The target is a HypC/HybG/HupF family hydrogenase formation chaperone from a Chloroflexota bacterium: MCLVLPSRVVALGDNQVEVELADGQRAVVDATLKPDLSVGDYVLVDRGIVVDSIAADEAQVILSMYREIGELLEAEDARA

The starting design is an 80-residue minibinder: HRRRRRYLRIIRFIVRAFERRLRAAGHVSPRVKRRLRRLFRKFARRYRRFLVRRGLDEESIRFLIRQLLRGFDAVIDRLQ

Predicted structure:
Amino acid sequence: MCLVLPSRVVALGDNQVEVELADGQRAVVDATLKPDLSVGDYVLVDRGIVVDSIAADEAQVILSMYREIGELLEAEDARA
Amino acid sequence: HRRRRRYLRIIRFIVRAFERRLRAAGHVSPRVKRRLRRLFRKFARRYRRFLVRRGLDEESIRFLIRQLLRGFDAVIDRLQ
């Protein structure tokens, strides 16, 4: 599970939220520190705990660059 | 400077996320390191524009972008 990338809240629970990870998998994470989350919010998760919420445009900048890193590495592997 | 501290935490989160991705790639040649430095400078410019949109003061923006670039440089220097 890639716990350091921005994740989107898909469901709310009691002191927990279900998030969709960058790879499309889902996880339930502790939301005690951010009790005011809504479905659709982007969160940063560290070791199963929501540590912050971030704006959607910030999340997209981070996720876009992560994808560009992957593309760069994949292109270099193809050269080998 | 509460906003400065918040974004510094987010920047450290970002740097960790990118480091984990790069470590998963294994060996990273000097050619790839040069391309990564260029890509990280691109990300820093985009993130700077994001911080401007958020209305942070210029001193905080300069400080935060310096920390982001220092973090990226340290990651690249630690790659084999």

The site centers on a target helix with a hydrophobic stripe of Val61, Ile62, Met65, Tyr66, Ile69, Leu72 and Leu73, bordered by acidic Asp57, Glu58, Glu68 and Glu76. Nearby lie the target's Val4, in a loop, and Leu44 and Asp52, in strands. The binder meets this surface with its first two helices.

All structures and binding effects described here are computed; none is measured. Each mutant of the binder is compared with the parent sequence, the best design up to that point.

What happens when F13W, in the first helix, is paired with F50H, in the second?

The mutant scores about level with the parent sequence, which is kept. Tryptophan retains the phenylalanine's contacts with target Val4 and Leu44, adds Leu5 and Pro6, and hydrogen-bonds to the Val45 backbone. Histidine gives up target Asp57 but gains a hydrogen bond to Glu58. These extra contacts bring no net predicted benefit.

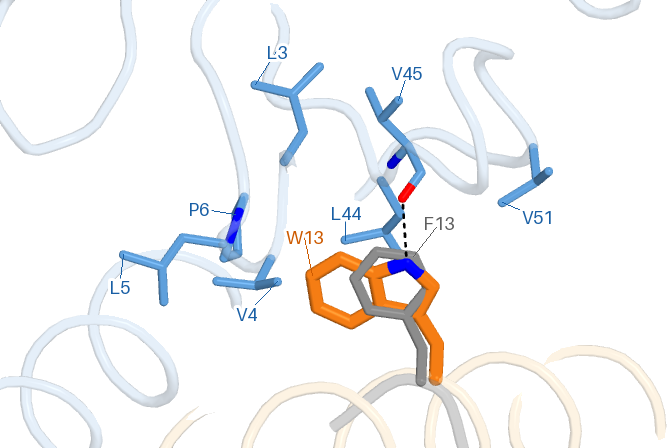
F13W beside target Val4, Leu44 and Val45, with the old side chain gray, the new one orange and target residues blue. In every panel, a dashed line is a polar contact in that particular model; the text follows the consensus of the predictions, so the two can differ.

How does the binder fare with R6L and R31D?

It is predicted to bind far worse. In the first helix, Arg6 forms a salt bridge with target Asp52 and a hydrogen bond to the Ser53 backbone, neither of which a leucine side chain can make. In the second, Arg31 pairs with target Glu76, whereas aspartate finds no lasting partner. Losing charge pairs at both ends of the site is the likely cost.

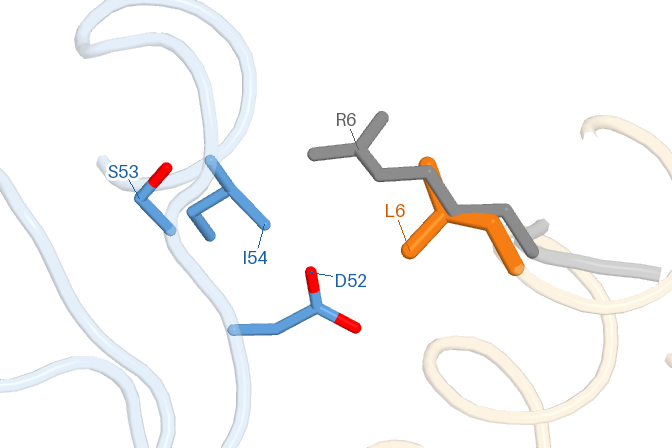
R6L with target Asp52, Ser53 and Ile54.

What do R21L and L39Y do together?

The predicted effect is negative. Leucine in the first helix keeps the arginine's contact with target Tyr66 and adds Ile69. Tyrosine in the second still lies against target Met65, Glu68 and Ile69, and now hydrogen-bonds to Glu68. However, binder Phe18 loses target Met65 and Tyr66, so the new side chains may disturb the packing around them.

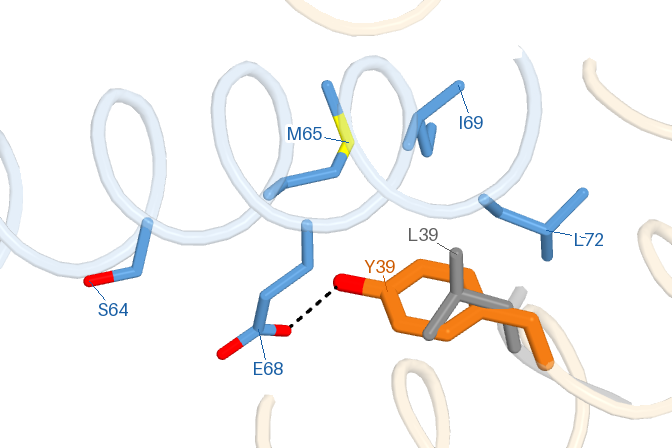
L39Y among target Met65, Glu68 and Ile69.

Where does a mutant carrying R21Q, R31K, L36M and R46Y stand?

It scores far below the parent sequence. Glutamine gains a hydrogen bond to the target's Tyr66 backbone, and methionine, in the second helix, reaches target Ile69 and Leu73. But lysine, despite its charge, does not maintain the salt bridge to target Glu76, and tyrosine trades the one to Glu68 for contact with Val61. The lost charge pairs may outweigh the gains.

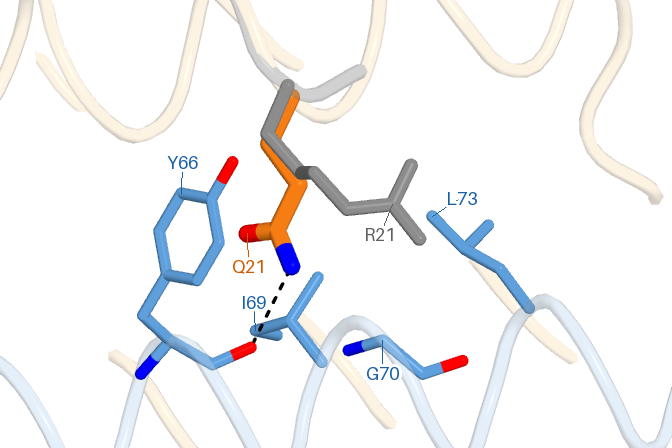
R21Q near target Tyr66 and Ile69.

What follows from combining F13M, F18Y, R35E and F50V?

This mutant comes out ahead in the prediction and becomes the parent sequence. Binder Tyr18 preserves the ring's contacts with target Met65, Tyr66 and Ile69 while adding a hydrogen bond to the Ile62 backbone. Valine rests on target Glu58 and Val61 instead of Asp57 and Glu58. Methionine only brushes the patch around target Val4, and glutamate keeps target Leu72 but forfeits the Glu76 salt bridge. Elsewhere, binder Tyr7 and Ser29 gain hydrogen bonds to target Glu58 and Glu76, respectively. No single mutation can be given the credit.

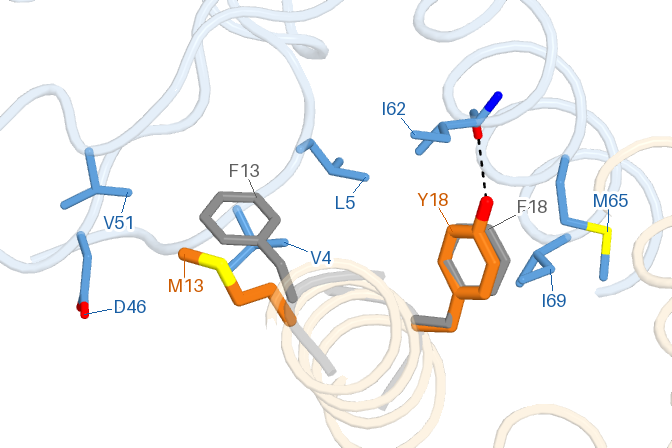
F18Y and F13M with target Val4, Ile62, Met65 and Ile69.

How do F40A and F43I, both in the second helix, affect the design?

The mutant is predicted to bind worse. Binder Phe43 spans target Val61, Ile62 and Met65, but isoleucine reaches only Met65, and alanine loses the contact that binder Phe40 makes there. The smaller side chains probably leave the hydrophobic stripe less well covered. Binder Arg6 also shifts from target Asp52 and Ser53 to Glu58.

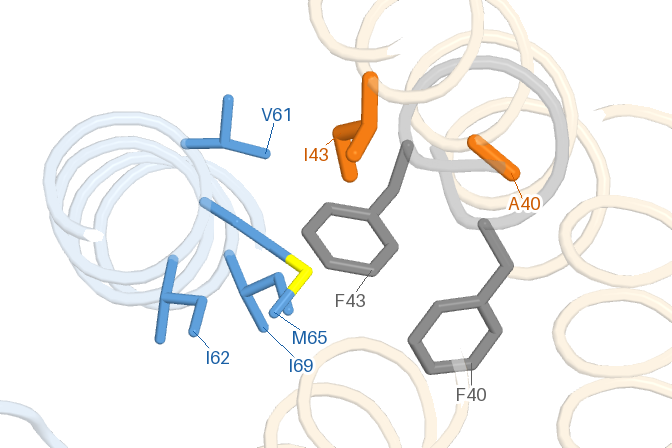
F43I and F40A facing target Val61, Ile62, Met65 and Ile69.

What is the result of R6H, L8A, R20Q and V50F?

The predicted effect is strongly negative. Histidine, shorter than arginine and mostly neutral, loses the bonds to target Asp52 and Ser53, a plausible cause. Phenylalanine exchanges target Val61 for Asp57, and binder Tyr7 and Arg54 let go of target Glu58. Binder positions 8 and 20 have little or no target contact before or after.

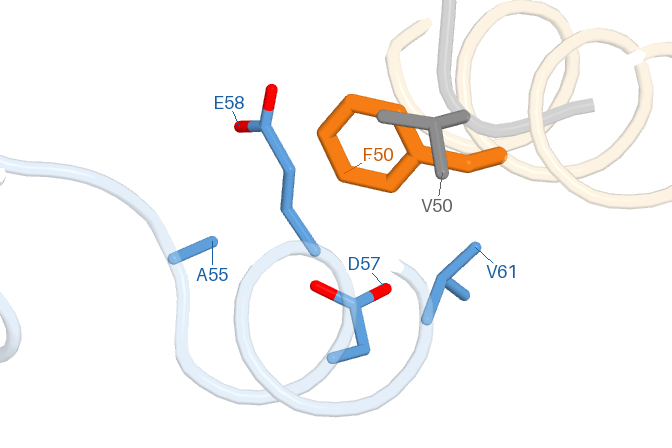
V50F beside target Asp57, Glu58 and Val61.

Do M13H and R21T change the prediction?

Hardly at all, and the parent sequence stays. Where methionine makes only glancing contact, histidine sits against target Val4, Leu44 and Val45 and hydrogen-bonds to the Val4 backbone. Threonine keeps the arginine's contact with target Tyr66, suggesting that this contact does not need a positive charge.

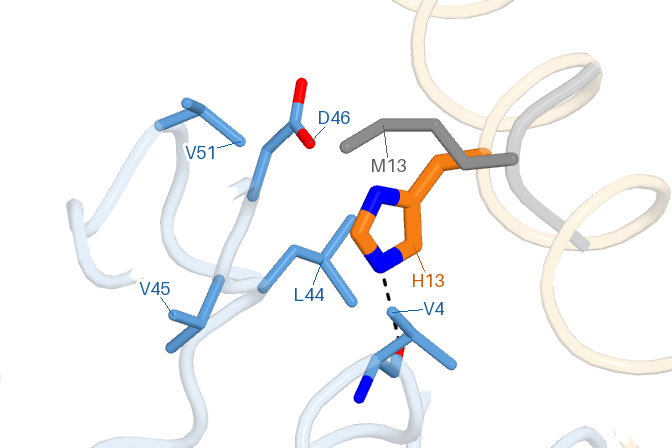
M13H with target Val4, Leu44 and Val45.

How does the set Y18F, R20E, R21K and R46K compare?

It roughly ties with the parent sequence and is not adopted. Phenylalanine retains the ring packing without the hydrogen bond to target Ile62, and glutamate remains at the fringe. Binder Lys21 adds target Ile69 to Tyr66, while binder Lys46 loses the salt bridge to target Glu68. Neither lost bond appears essential here, though the mutations could offset one another.

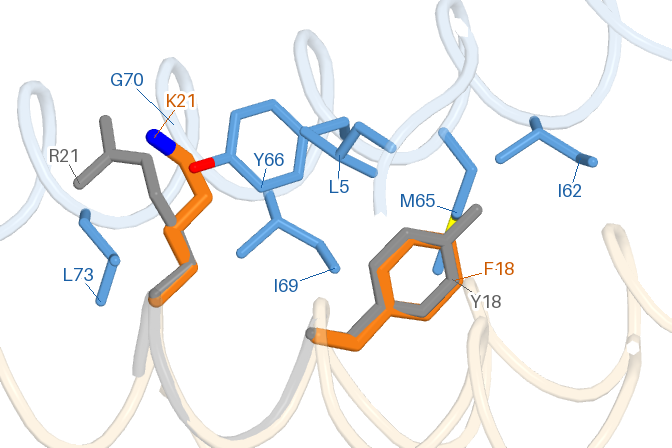
Y18F and R21K along target Ile62, Met65, Tyr66 and Ile69.

What if the mutations are R16V and L36Q?

The mutant falls far behind in the prediction. Binder Leu36 lies against target Leu72, whereas polar glutamine only skims that hydrophobic area. Binder position 16 has little target contact either way. Binder Tyr18 also loses its hydrogen bond and its hold on target Met65 and Tyr66, hinting at a disturbance that spreads across the interface.

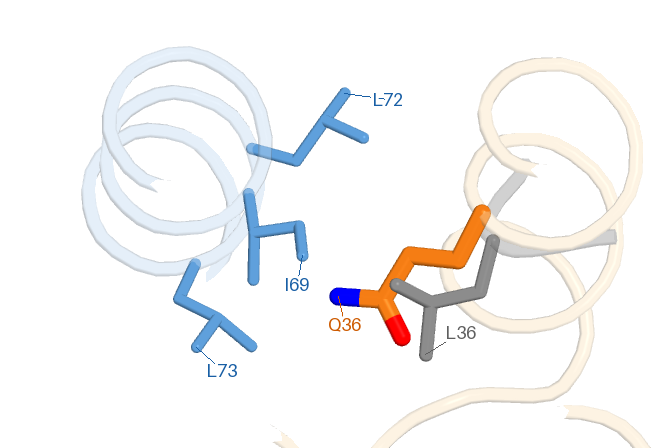
L36Q near target Ile69, Leu72 and Leu73.

What comes of making A17G and L39R together?

The mutant scores above the parent sequence and takes its place. Binder Leu39 touches target Met65, Glu68 and Leu72; arginine keeps Met65 and forms a salt bridge with Glu68, which binder Lys42 releases. A long hydrocarbon stem with a charged tip plausibly suits this border between oily and acidic surface. Glycine, in the first helix, loosens the alanine's contact with target Val4 and Leu5, and its contribution cannot be separated.

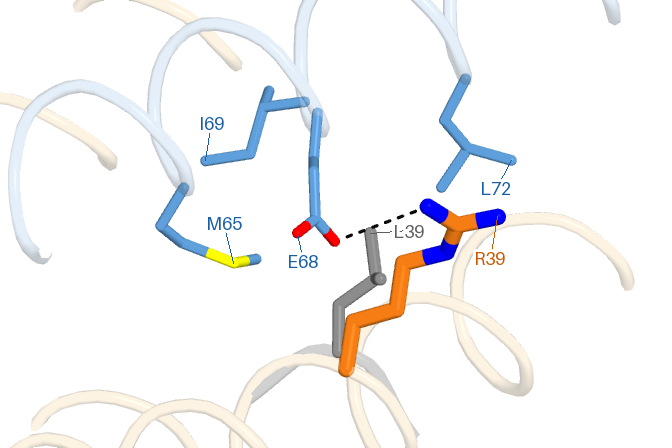
L39R with target Met65, Glu68 and Leu72.

How does the design respond to R39W and F43M?

Predicted binding is much worse. Tryptophan covers target Met65, Glu68, Ile69 and Leu72 but cannot replace the salt bridge. Methionine meets the same target Val61, Ile62 and Met65 as the phenylalanine, although a flexible chain may fill that space less well than a flat ring.

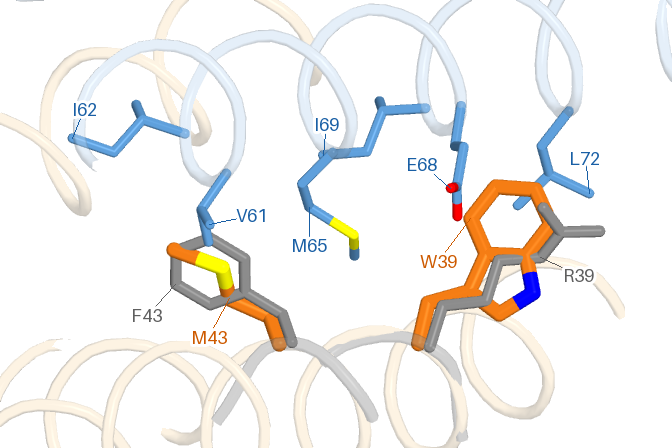
F43M and R39W against target Val61, Ile62, Met65 and Glu68.

What is the effect of R6Y, A25I, E35M and F43W?

This combination scores far below the parent sequence. Tyrosine hydrogen-bonds to target Asp52 but loses the salt bridge and the bond to Ser53. Isoleucine and methionine keep the existing contacts with target Leu73 and Leu72, respectively. Tryptophan retains the phenylalanine's partners and adds hydrogen bonds to target Ser64 and the Val61 backbone. The missing arginine, or crowding by the larger ring, may be responsible.

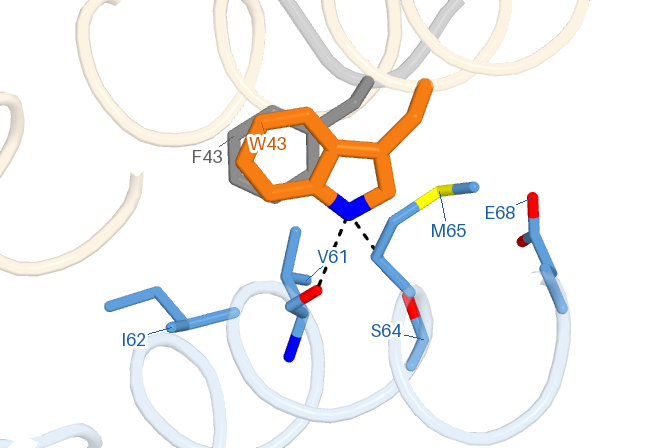
F43W among target Val61, Ile62, Ser64 and Met65.

Where do M13F and V50K leave the binder?

They leave it far behind in the prediction. In the current parent sequence, binder Met13 nestles against target Val4, Leu44 and Val51, and phenylalanine misses Val51. Lysine keeps the valine's contact with target Glu58 and pairs with Asp57, but binder Arg53 loses its own bridge to that aspartate. These modest changes do not readily explain so large a drop.

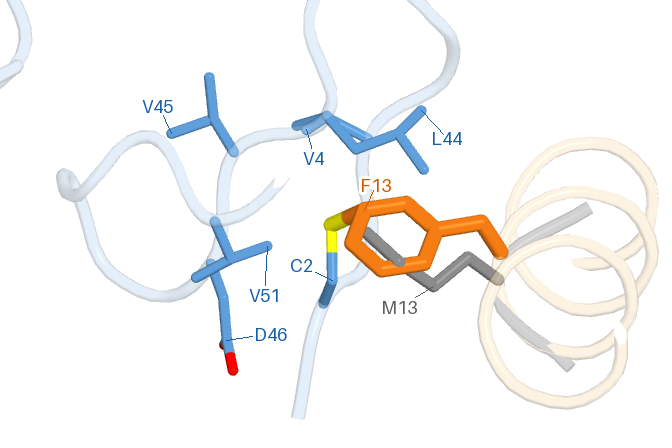
M13F beside target Val4, Leu44 and Val51.

What happens with I10K and L36A?

The predicted effect is large and negative. Lysine, in the first helix, leaves the isoleucine's place on target Leu44 for Ile54 and a salt bridge with Glu58, while binder Tyr7 loses its hydrogen bond to that glutamate. Alanine scarcely reaches target Leu72. The new charge pair seems a poor exchange for the hydrophobic packing.

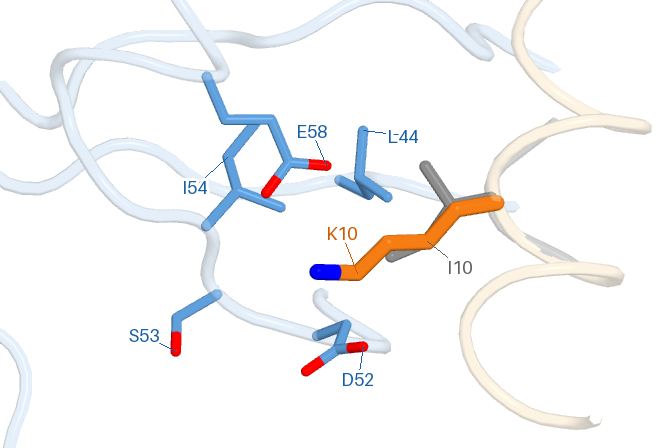
I10K with target Leu44, Ile54 and Glu58.

How does a mutant with R31W, E35W, R39M and R54D perform?

It scores far below the parent sequence. Its placement on the target is too uncertain for new contacts to be described. The replaced arginines pair with target Glu76, Glu68 and Glu58, so removing them plausibly weakens attraction to this acidic site.

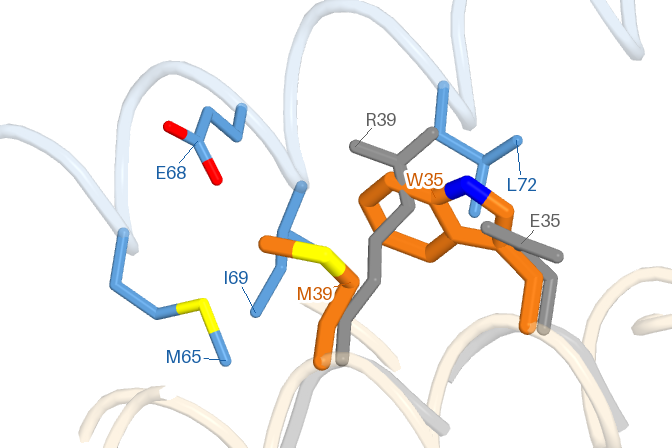
R39M and E35W with target Met65, Glu68 and Leu72.

What do L22Y and R39H bring?

The mutant is predicted to bind far worse. Tyrosine, in the first helix, touches target Ile69 and Leu73 just as leucine does. Histidine loses both the arginine's packing against target Met65 and its salt bridge to Glu68. Binder Lys42 takes over that bridge, apparently without making up the loss.

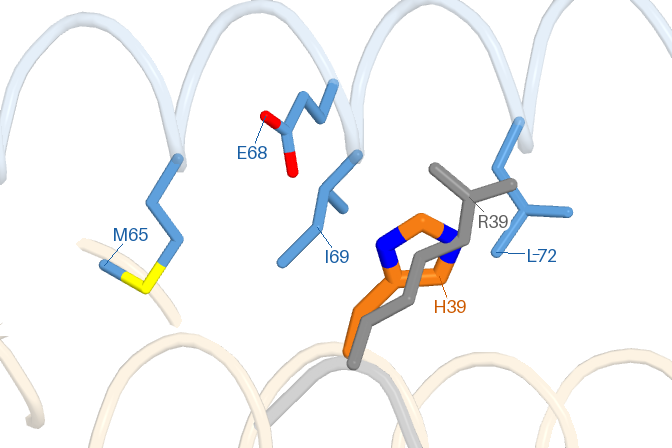
R39H near target Met65, Glu68 and Ile69.

How do L36I and Y47T, both in the second helix, turn out?

They come out far behind in the prediction. Isoleucine contacts target Ile69 in place of Leu72, and the short threonine loses the tyrosine's contact with target Ile62, as does binder Tyr18. Side-chain shape and reach may therefore matter as much as hydrophobicity.

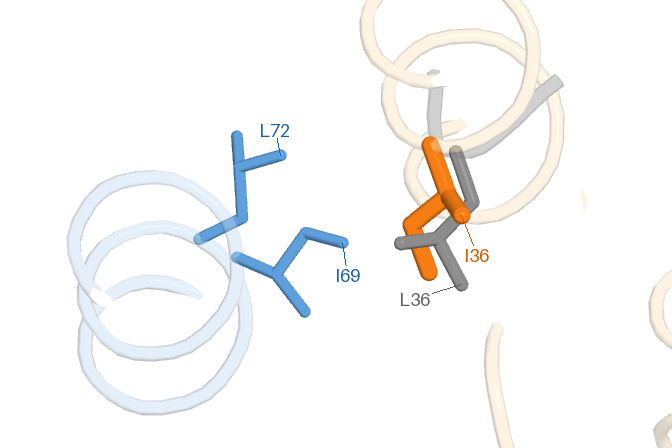
L36I with target Ile69 and Leu72.

The best design carries F13M, A17G, F18Y, R35E, L39R and F50V, scores far above the start and has a confidently predicted interface: HRRRRRYLRIIRMIVRGYERRLRAAGHVSPRVKRELRRRFRKFARRYRRVLVRRGLDEESIRFLIRQLLRGFDAVIDRLQ

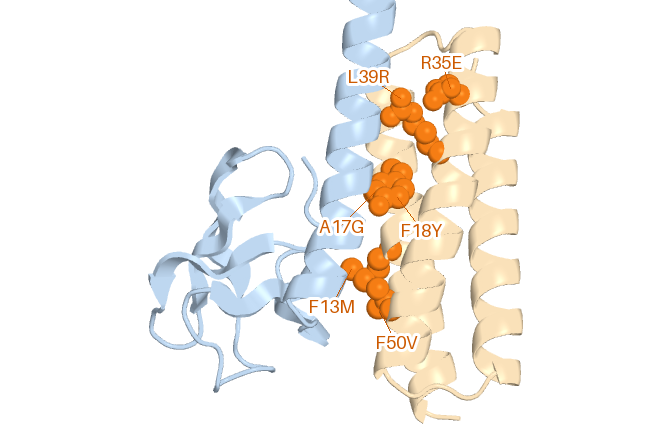
The whole final complex, with the target pale blue, the binder pale orange and side chains that differ from the start as orange spheres.

The predictions favor a closely fitted hydrophobic center with arginines around its edge, although every mutant combines mutations, so individual roles remain inferences. At the center, they favor an aromatic ring at binder position 18 and phenylalanine at 43, together covering target Val61, Ile62, Met65, Tyr66 and Ile69. Binder Ile10, Leu22, Leu36, Phe40 and Tyr47 extend that packing. At the edge, they favor binder Arg6, Arg31 and Arg39, facing target Asp52, Glu76 and Glu68, respectively.

Binder positions 13, 21 and 50 accept some substitutions, depending on the accompanying mutations; the best design has methionine, arginine and valine there. The changes to avoid are replacing those three edge arginines or reshaping binder Leu36 or Phe43, since every mutant that does so is predicted to bind worse. An added hydrogen bond or a bulkier side chain is no assurance of better predicted binding, especially when it costs an existing salt bridge or loosens neighboring packing.